Side-chain changes in a minibinder against a phage gp6-like connector protein

The surface this binder covers is mostly helical, a stretch of alanines and larger hydrophobic side chains mixed with polar and charged groups. It belongs to a phage gp6-like head-tail connector protein from Neisseriaceae.

Target sequence: MALLDLVKAHLRIDGDEHDTLLQHLIASATAECRRFTGLKADAAELSEPDIQTGILLAVQADFDGNPAQRTVYLRAAQALWTPFCRQFGV

The binder has 72 residues in three helices. The second and third lie against the target, and the loops add further contacts.

Starting design: PSLDELIKILKRLLKEIKKSGKESEELIQIIEIAIKLLKRQAKRAEKEGDKKAMRMIKKQMEELIEAMKGLL

A model of the two together, with the target as the first chain:
């Protein structure tokens, strides 16, 4: 299932009218994941379930959270991403 | 702070957030998952003696603590 479809299911969005915005948010959250982990754009790890779950939470934070809730979603995403950090376990 | 102290603070804040009744069950479950993941990662880092990983995990716990305080 494509990440856009997962995001739409999680946020309970039925139509396509937000697709351009959601794709932009997904791209932004993916870039944030890469900055946090050090993973390159072609890293196989970007397809891992915990990476994609964290991206989903980061998109949710940008989509409809108040500032305090947004921060909690982001910290939960970072917790999911932490094992994939290039310096983790080095 | 020690790992045990950070875990104790996380659990206490979660209890207070649940008691407040202000937050959705979805957000509560997300916090519970994050705490469980960080505890598991920290126990693995401790067993392996990975001090760099332990520092990173403790930093993530501290950041989550500060975020959770923002909900109260």
């Amino acid at each position: 299932m494509a990440l856009l479809d997962l995001v739409k299911a999680h946020l309970r969005i039925d139509g396509d009218e937000h697709d351009t915005l959601l794709q932009h948010l997904i791209a932004s959250a993916t870039a944030e994941c890469r900055r946090f982990t050090g993973l390159k754009a072609d890293a196989a790890e970007l397809s891992e379930p915990d990476i994609q779950t964290g991206i989903l939470l980061a998109v949710q934070a940008d989509f409809d959270g108040n500032p305090a809730q947004r921060t909690v979603y982001l910290r939960a995403a970072q917790a999911l991403w932490t094992p994939f950090c290039r310096q983790f376990g080095v | 702070p020690s790992l045990d102290e950070l875990i104790k603070i996380l659990k206490r804040l979660l209890k207070e957030i649940k008691k407040s009744g202000k937050e959705s069950e979805e957000l509560i479950q997300i916090i519970e998952i994050a705490i469980k993941l960080l505890k598991r990662q920290a126990k693995r880092a401790e067993k392996e003696g990975d001090k760099k990983a332990m520092r990173m995990i403790k930093k993530q716990m501290e950041e989550l603590i500060e975020a959770m305080k923002g909900l109260l």

All structures here are computed rather than measured, and each change in binding is a prediction based on how the variant's modelled interface scores. Each round makes one mutation in the running best, which at first is the starting design.

Round 1 makes L71V near the end of helix 3, where the leucine rests against the target's Ala68, Gln69 and Val72. The mutation is predicted to be tolerated, with no real change in rank. Valine reaches only Ala68, and the binder's Glu26 loses its hydrogen bond to the target's His10, so the missing contacts seem to count for little. A tie leaves the running best in place.

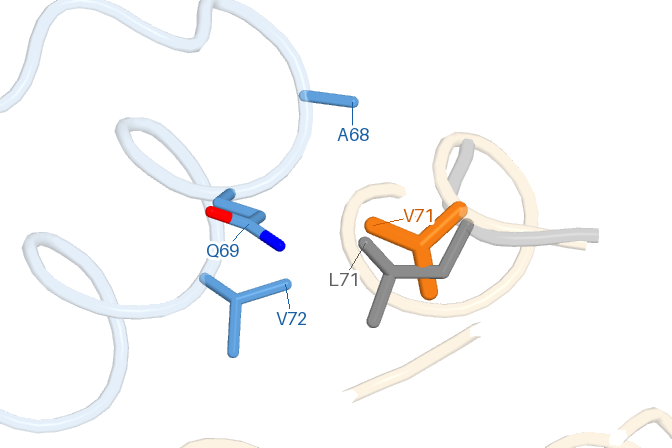
L71V beside target Ala68, Gln69 and Val72, with the old side chain gray, the new one orange and the target's residues blue. The close-ups each come from a single predicted structure, whose polar contacts are dashed; the text goes by what most predictions agree on, which may be fewer bonds.

Round 2 tries M56W, replacing a helix 3 methionine that lies among the target's Phe36, Thr82 and Cys85. The variant ranks far lower. It cannot be placed reliably on the target, so there are no new contacts to read. A rigid indole probably fails to fit where the slender, flexible methionine does.

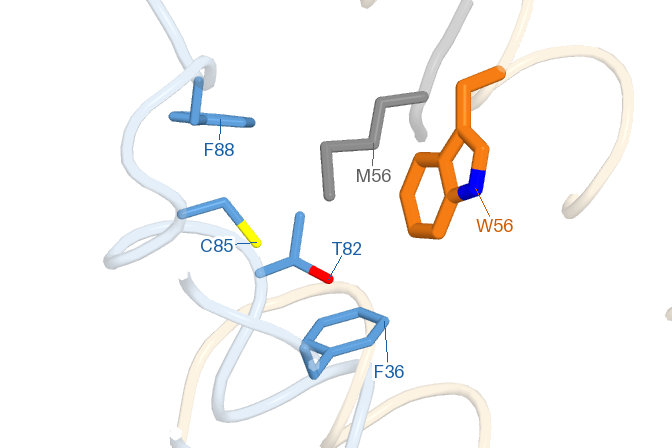
M56W laid onto the earlier design's pose, with target Phe36, Thr82, Cys85 and Phe88.

In round 3, E26S shortens the helix 2 glutamate that hydrogen-bonds to the target's His10. The modelled interaction stays about the same. Serine makes no consistent contact with the target, which suggests that the glutamate's hydrogen bond brings little net benefit.

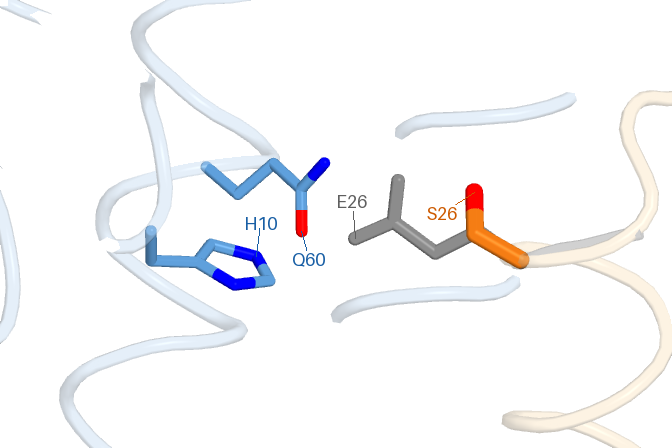
E26S with target His10 and Gln60.

Round 4 moves to the loop before helix 2 with E23V, where the glutamate forms a hydrogen bond with the target's Gln69. The modelled interaction gets weaker. Valine finds no lasting partner, although the binder's Leu27 now touches Gln69. The lost bond may contribute, or a purely hydrophobic side chain may be ill suited to this loop.

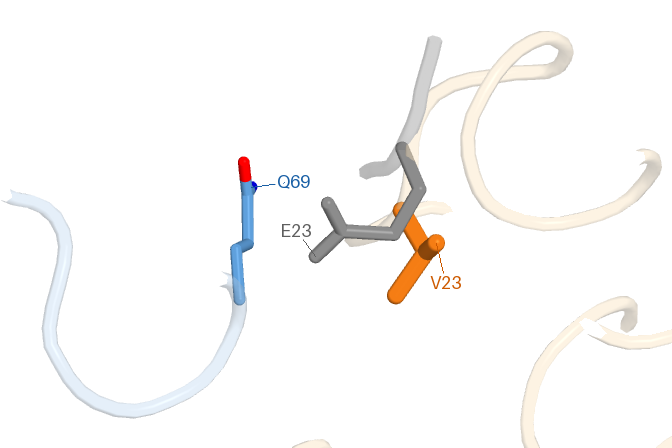
E23V with target Gln69.

Round 5 brings L64Y to helix 3, where the leucine leans on the target's Arg75. The calculation disfavors it. Tyrosine actually touches more of the target, adding Val72 and Ala76, but its ring may crowd the helices or leave its hydroxyl in a poorly hydrated spot.

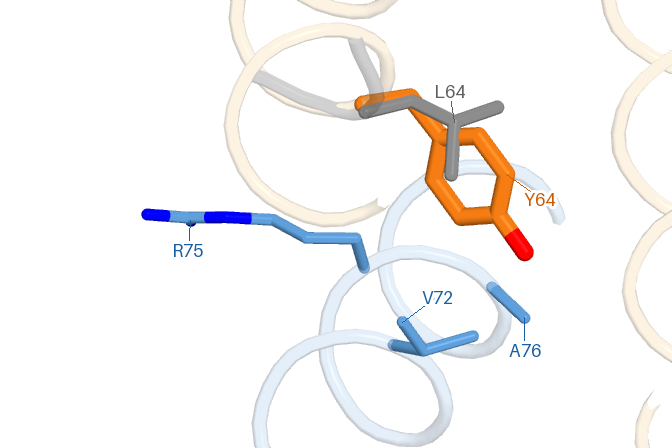
L64Y with target Val72, Arg75 and Ala76.

One turn along, round 6 tests A67L at an alanine that sits against the target's Thr71 and Val72. This is predicted to be severely damaging, and no trustworthy arrangement of the complex emerges. The likely reason is that the helices approach closely here, leaving room for a methyl group but not for leucine.

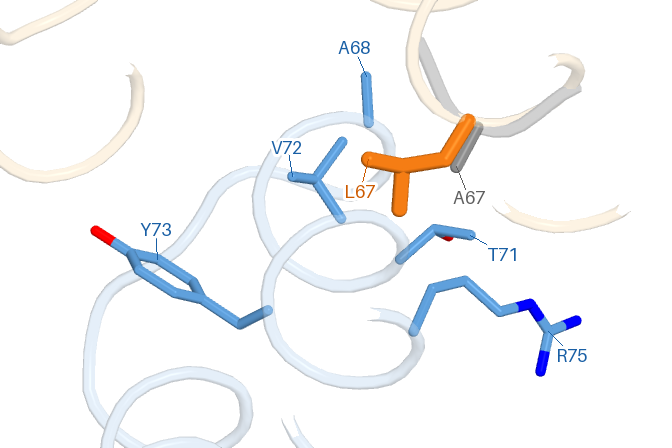
A67L laid onto the earlier design's pose, with target Ala68, Thr71, Val72, Tyr73 and Arg75.

Round 7 makes E26M, again replacing the glutamate bonded to the target's His10. The rank is essentially unchanged, and the starting design remains the running best. Methionine only grazes the target's His10, Gln60 and Tyr73, apparently finding no pocket to fill.

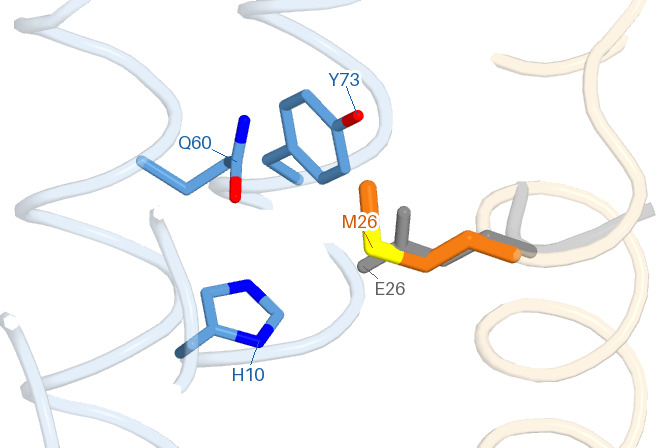
E26M with target His10, Gln60 and Tyr73.

Round 8 tries E26N on that same partner of the target's His10. The variant ranks higher and becomes the running best. Asparagine just brushes the target's Gln60 and Tyr73, while the binder's Leu37 gains a contact with the target's Ala79. These contacts do not really explain the gain. Since serine and methionine also remove the charge, the short amide itself may suit the site.

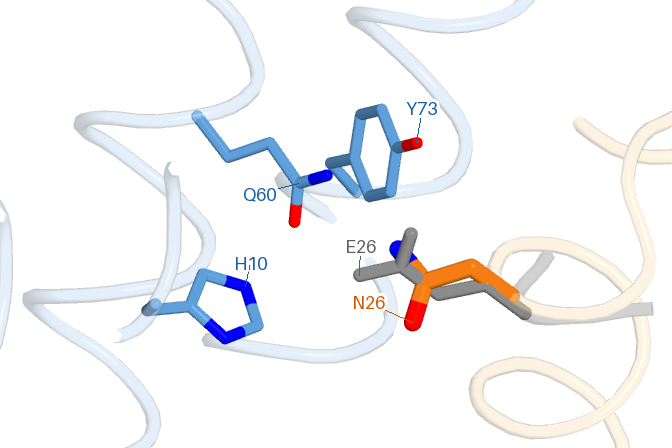
E26N with target His10, Gln60 and Tyr73.

In round 9, K15E reverses a charge on helix 1, at a lysine with no regular contact with the target. The calculation is indifferent. Glutamate makes no such contact either, as one would expect away from the interface, and the lysine stays.

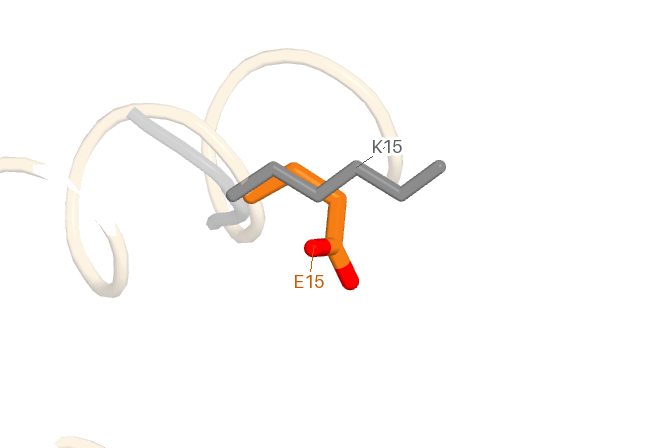
K15E, with no target residue near enough to be drawn.

Round 10 introduces L37S on helix 2, where the leucine lies against the target's Ala79 and Leu80. The modelled interaction gets stronger, and the mutation is carried forward with E26N. Serine hardly reaches either residue, and the binder's Asp50 and Ile57 lose their packing against the target's Gly89 and Phe88, respectively. Lost contacts cannot readily account for a gain, but a smaller side chain may let the helix settle more comfortably.

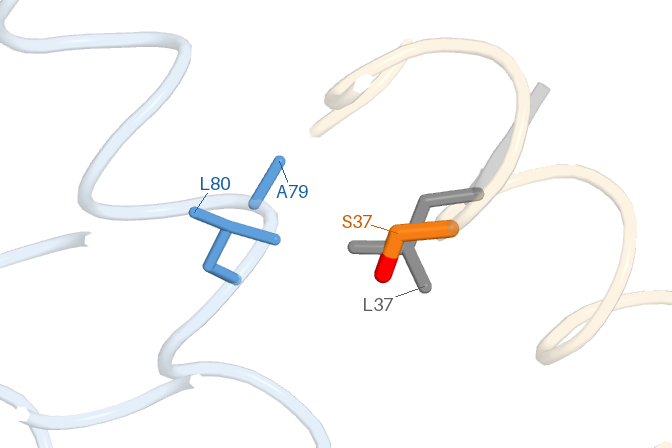
L37S with target Ala79 and Leu80.

Round 11 makes A34I in the middle of helix 2, where the alanine meets the target's Ala76. The result is far inferior by the score. Isoleucine keeps that contact and adds the target's Leu80, but the binder's Gln60 parts from the target's Phe36. The extra bulk plausibly acts as a wedge, disturbing the neighboring helix as well.

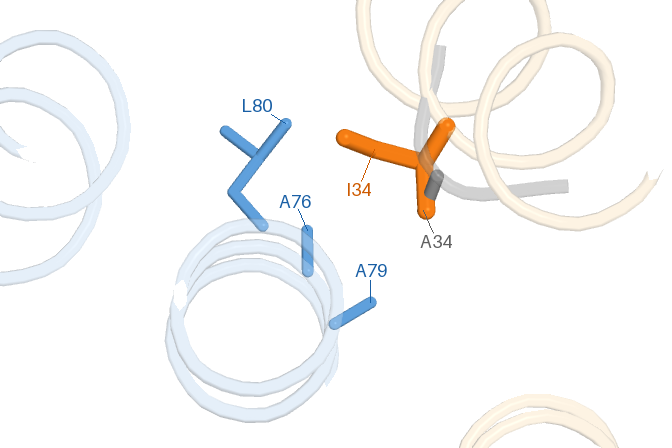
A34I with target Ala76, Ala79 and Leu80.

Round 12 applies Q60H to the binder's helix 3, where the glutamine touches the target's Phe36 and Thr82. It is strongly disfavored by the calculation. Histidine retains both contacts and even hydrogen-bonds to Thr82, while the binder's Ala67 loses touch with the target's Arg75. The stiff ring may shift helix 3, though the contacts alone do not explain so large a drop.

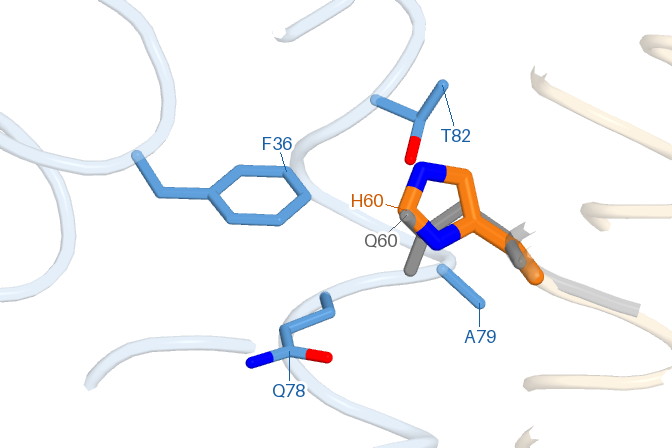
Q60H in the binder, with target Phe36, Gln78, Ala79 and Thr82.

Round 13 tests A67V, at an alanine that now contacts the target's Thr71, Val72 and Arg75. The modelled interaction gets much weaker. Valine keeps the same neighbors, but the binder's Glu23 loses its bond to the target's Gln69, and the binder's Met56 and Gln60 separate from the target's Phe88 and Phe36. Taken with A67L, this suggests that even modest bulk here unsettles distant parts of the interface.

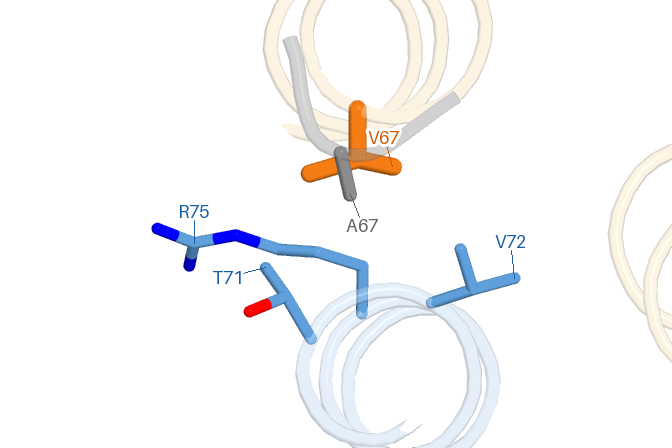
A67V with target Thr71, Val72 and Arg75.

In round 14, I30A trims a helix 2 isoleucine that abuts the target's Leu57 and Tyr73. The mutation is predicted to be advantageous and joins E26N and L37S in the running best. Alanine still touches both residues. The binder's Asn26 now meets the target's His10 and hydrogen-bonds to the target's Gln60, and the backbone of the binder's Leu27 bonds to Tyr73. Removing bulk seems to bring this end of the helix within reach of polar partners.

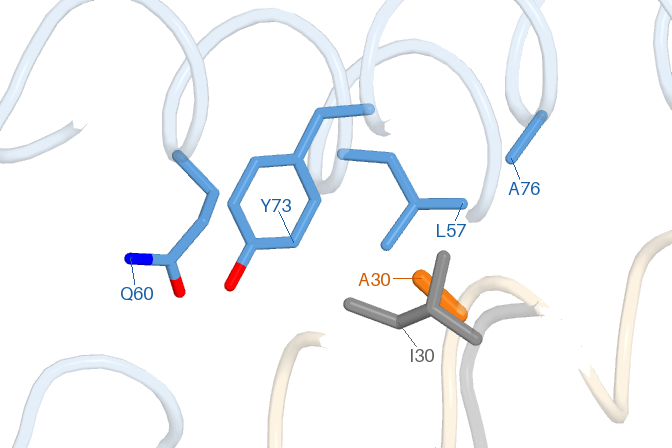
I30A with target Leu57, Gln60, Tyr73 and Ala76.

Round 15 repeats A34I on this new background, with the alanine still facing the target's Ala76. The variant ranks far lower. Isoleucine now contacts the target's Val72, Arg75 and Ala76, and the binder's Leu27 picks up the target's Gln69. However, the binder's Ala30 and Leu64 come away from the target's Leu57 and Arg75, and a salt bridge from the binder's Arg40 to the target's Asp50 breaks. Trimming a neighbor evidently makes no usable room here.

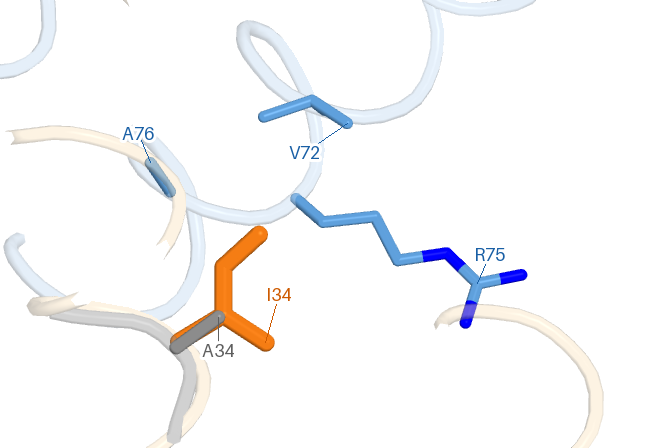
A34I with the old binder laid onto the new pose, beside target Val72, Arg75 and Ala76.

Round 16 makes E23T at the loop glutamate bonded to the target's Gln69. It is predicted to be tolerated, without a gain, and is not kept. Threonine has no persistent target contact, the binder's Leu27 touches Gln69, and its Asn26 loses the bond to the target's Gln60. The glutamate's bond thus looks dispensable here. Threonine may fare better than valine because it is polar, though the backgrounds also differ.

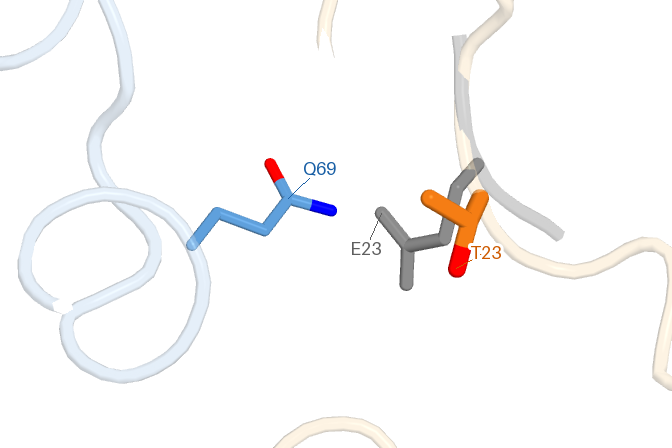
E23T with target Gln69.

In round 17, E63D shortens a helix 3 glutamate that lies along the target's Arg75 and forms a salt bridge with it. The two designs rank about level, so glutamate stays. Aspartate preserves both the packing and the bridge, suggesting that either acid can reach the flexible arginine.

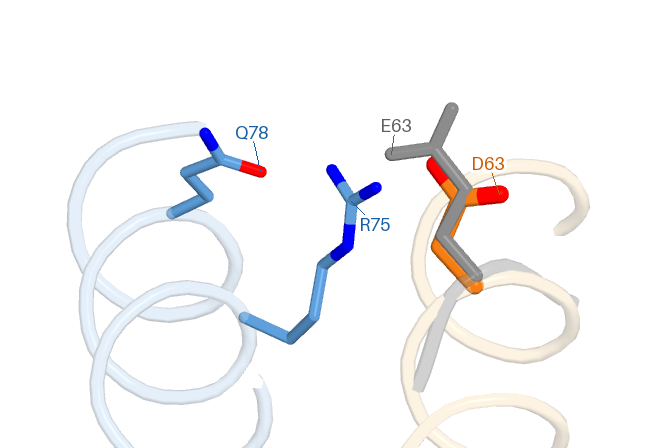
E63D with target Arg75 and Gln78.

Round 18 tries L71Y at the leucine beside the target's Ala68, Gln69 and Val72. The modelled interaction holds steady, and the running best is unchanged. Tyrosine keeps Ala68 and Gln69 but not Val72, and the binder's Glu23 loses its bond to Gln69. Far away, the binder's Asp50 touches the target's Gly89, and its Lys52 contacts the target's Gln87 and bonds to that backbone. The helix end probably has space for varied side chains.

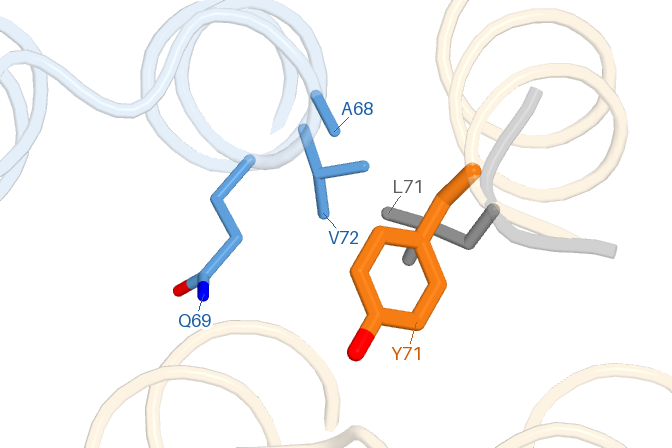
L71Y with target Ala68, Gln69 and Val72.

The best design overall is the one from round 14, E26N/I30A/L37S. It ranks far higher than the starting design, and its interface is predicted with confidence.

Final design: PSLDELIKILKRLLKEIKKSGKESENLIQAIEIAIKSLKRQAKRAEKEGDKKAMRMIKKQMEELIEAMKGLL

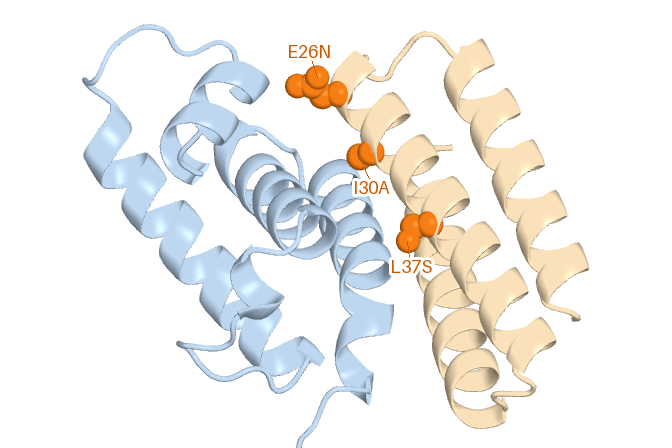
The whole final complex, with the target pale blue, the binder pale orange and the side chains of E26N/I30A/L37S as orange spheres.

What the predictions favor is a close fit against the target helix running from Ala68 to Leu80, with small side chains at the points of approach: alanine at binder positions 30, 34 and 67, and serine at 37. Larger hydrophobic residues surround them. The binder's Leu27, Ile31, Ile33 and Leu38, none of them varied here, cover the target's Val72, Tyr73, Ala79 and Leu80. On helix 3, methionine at 56 and glutamine at 60 suit the target's patch around Phe36, Thr82 and Cys85, and leucine at 64 suits its Arg75, each better than the ring tried in its place.

Among the polar positions, the calculation prefers asparagine at binder position 26, near the target's His10 and Gln60, and accepts either acid at 63, opposite the target's Arg75. Binder position 23 does well with glutamate or threonine and less well with valine, while 71 accepts leucine, valine or tyrosine. The changes to avoid, by these predictions, are added bulk at 34 or 67 and aromatic rings at 56, 60 or 64. A side chain that touches more of this target often ranks lower, so each mutation is best judged by its effect on the whole modelled interface.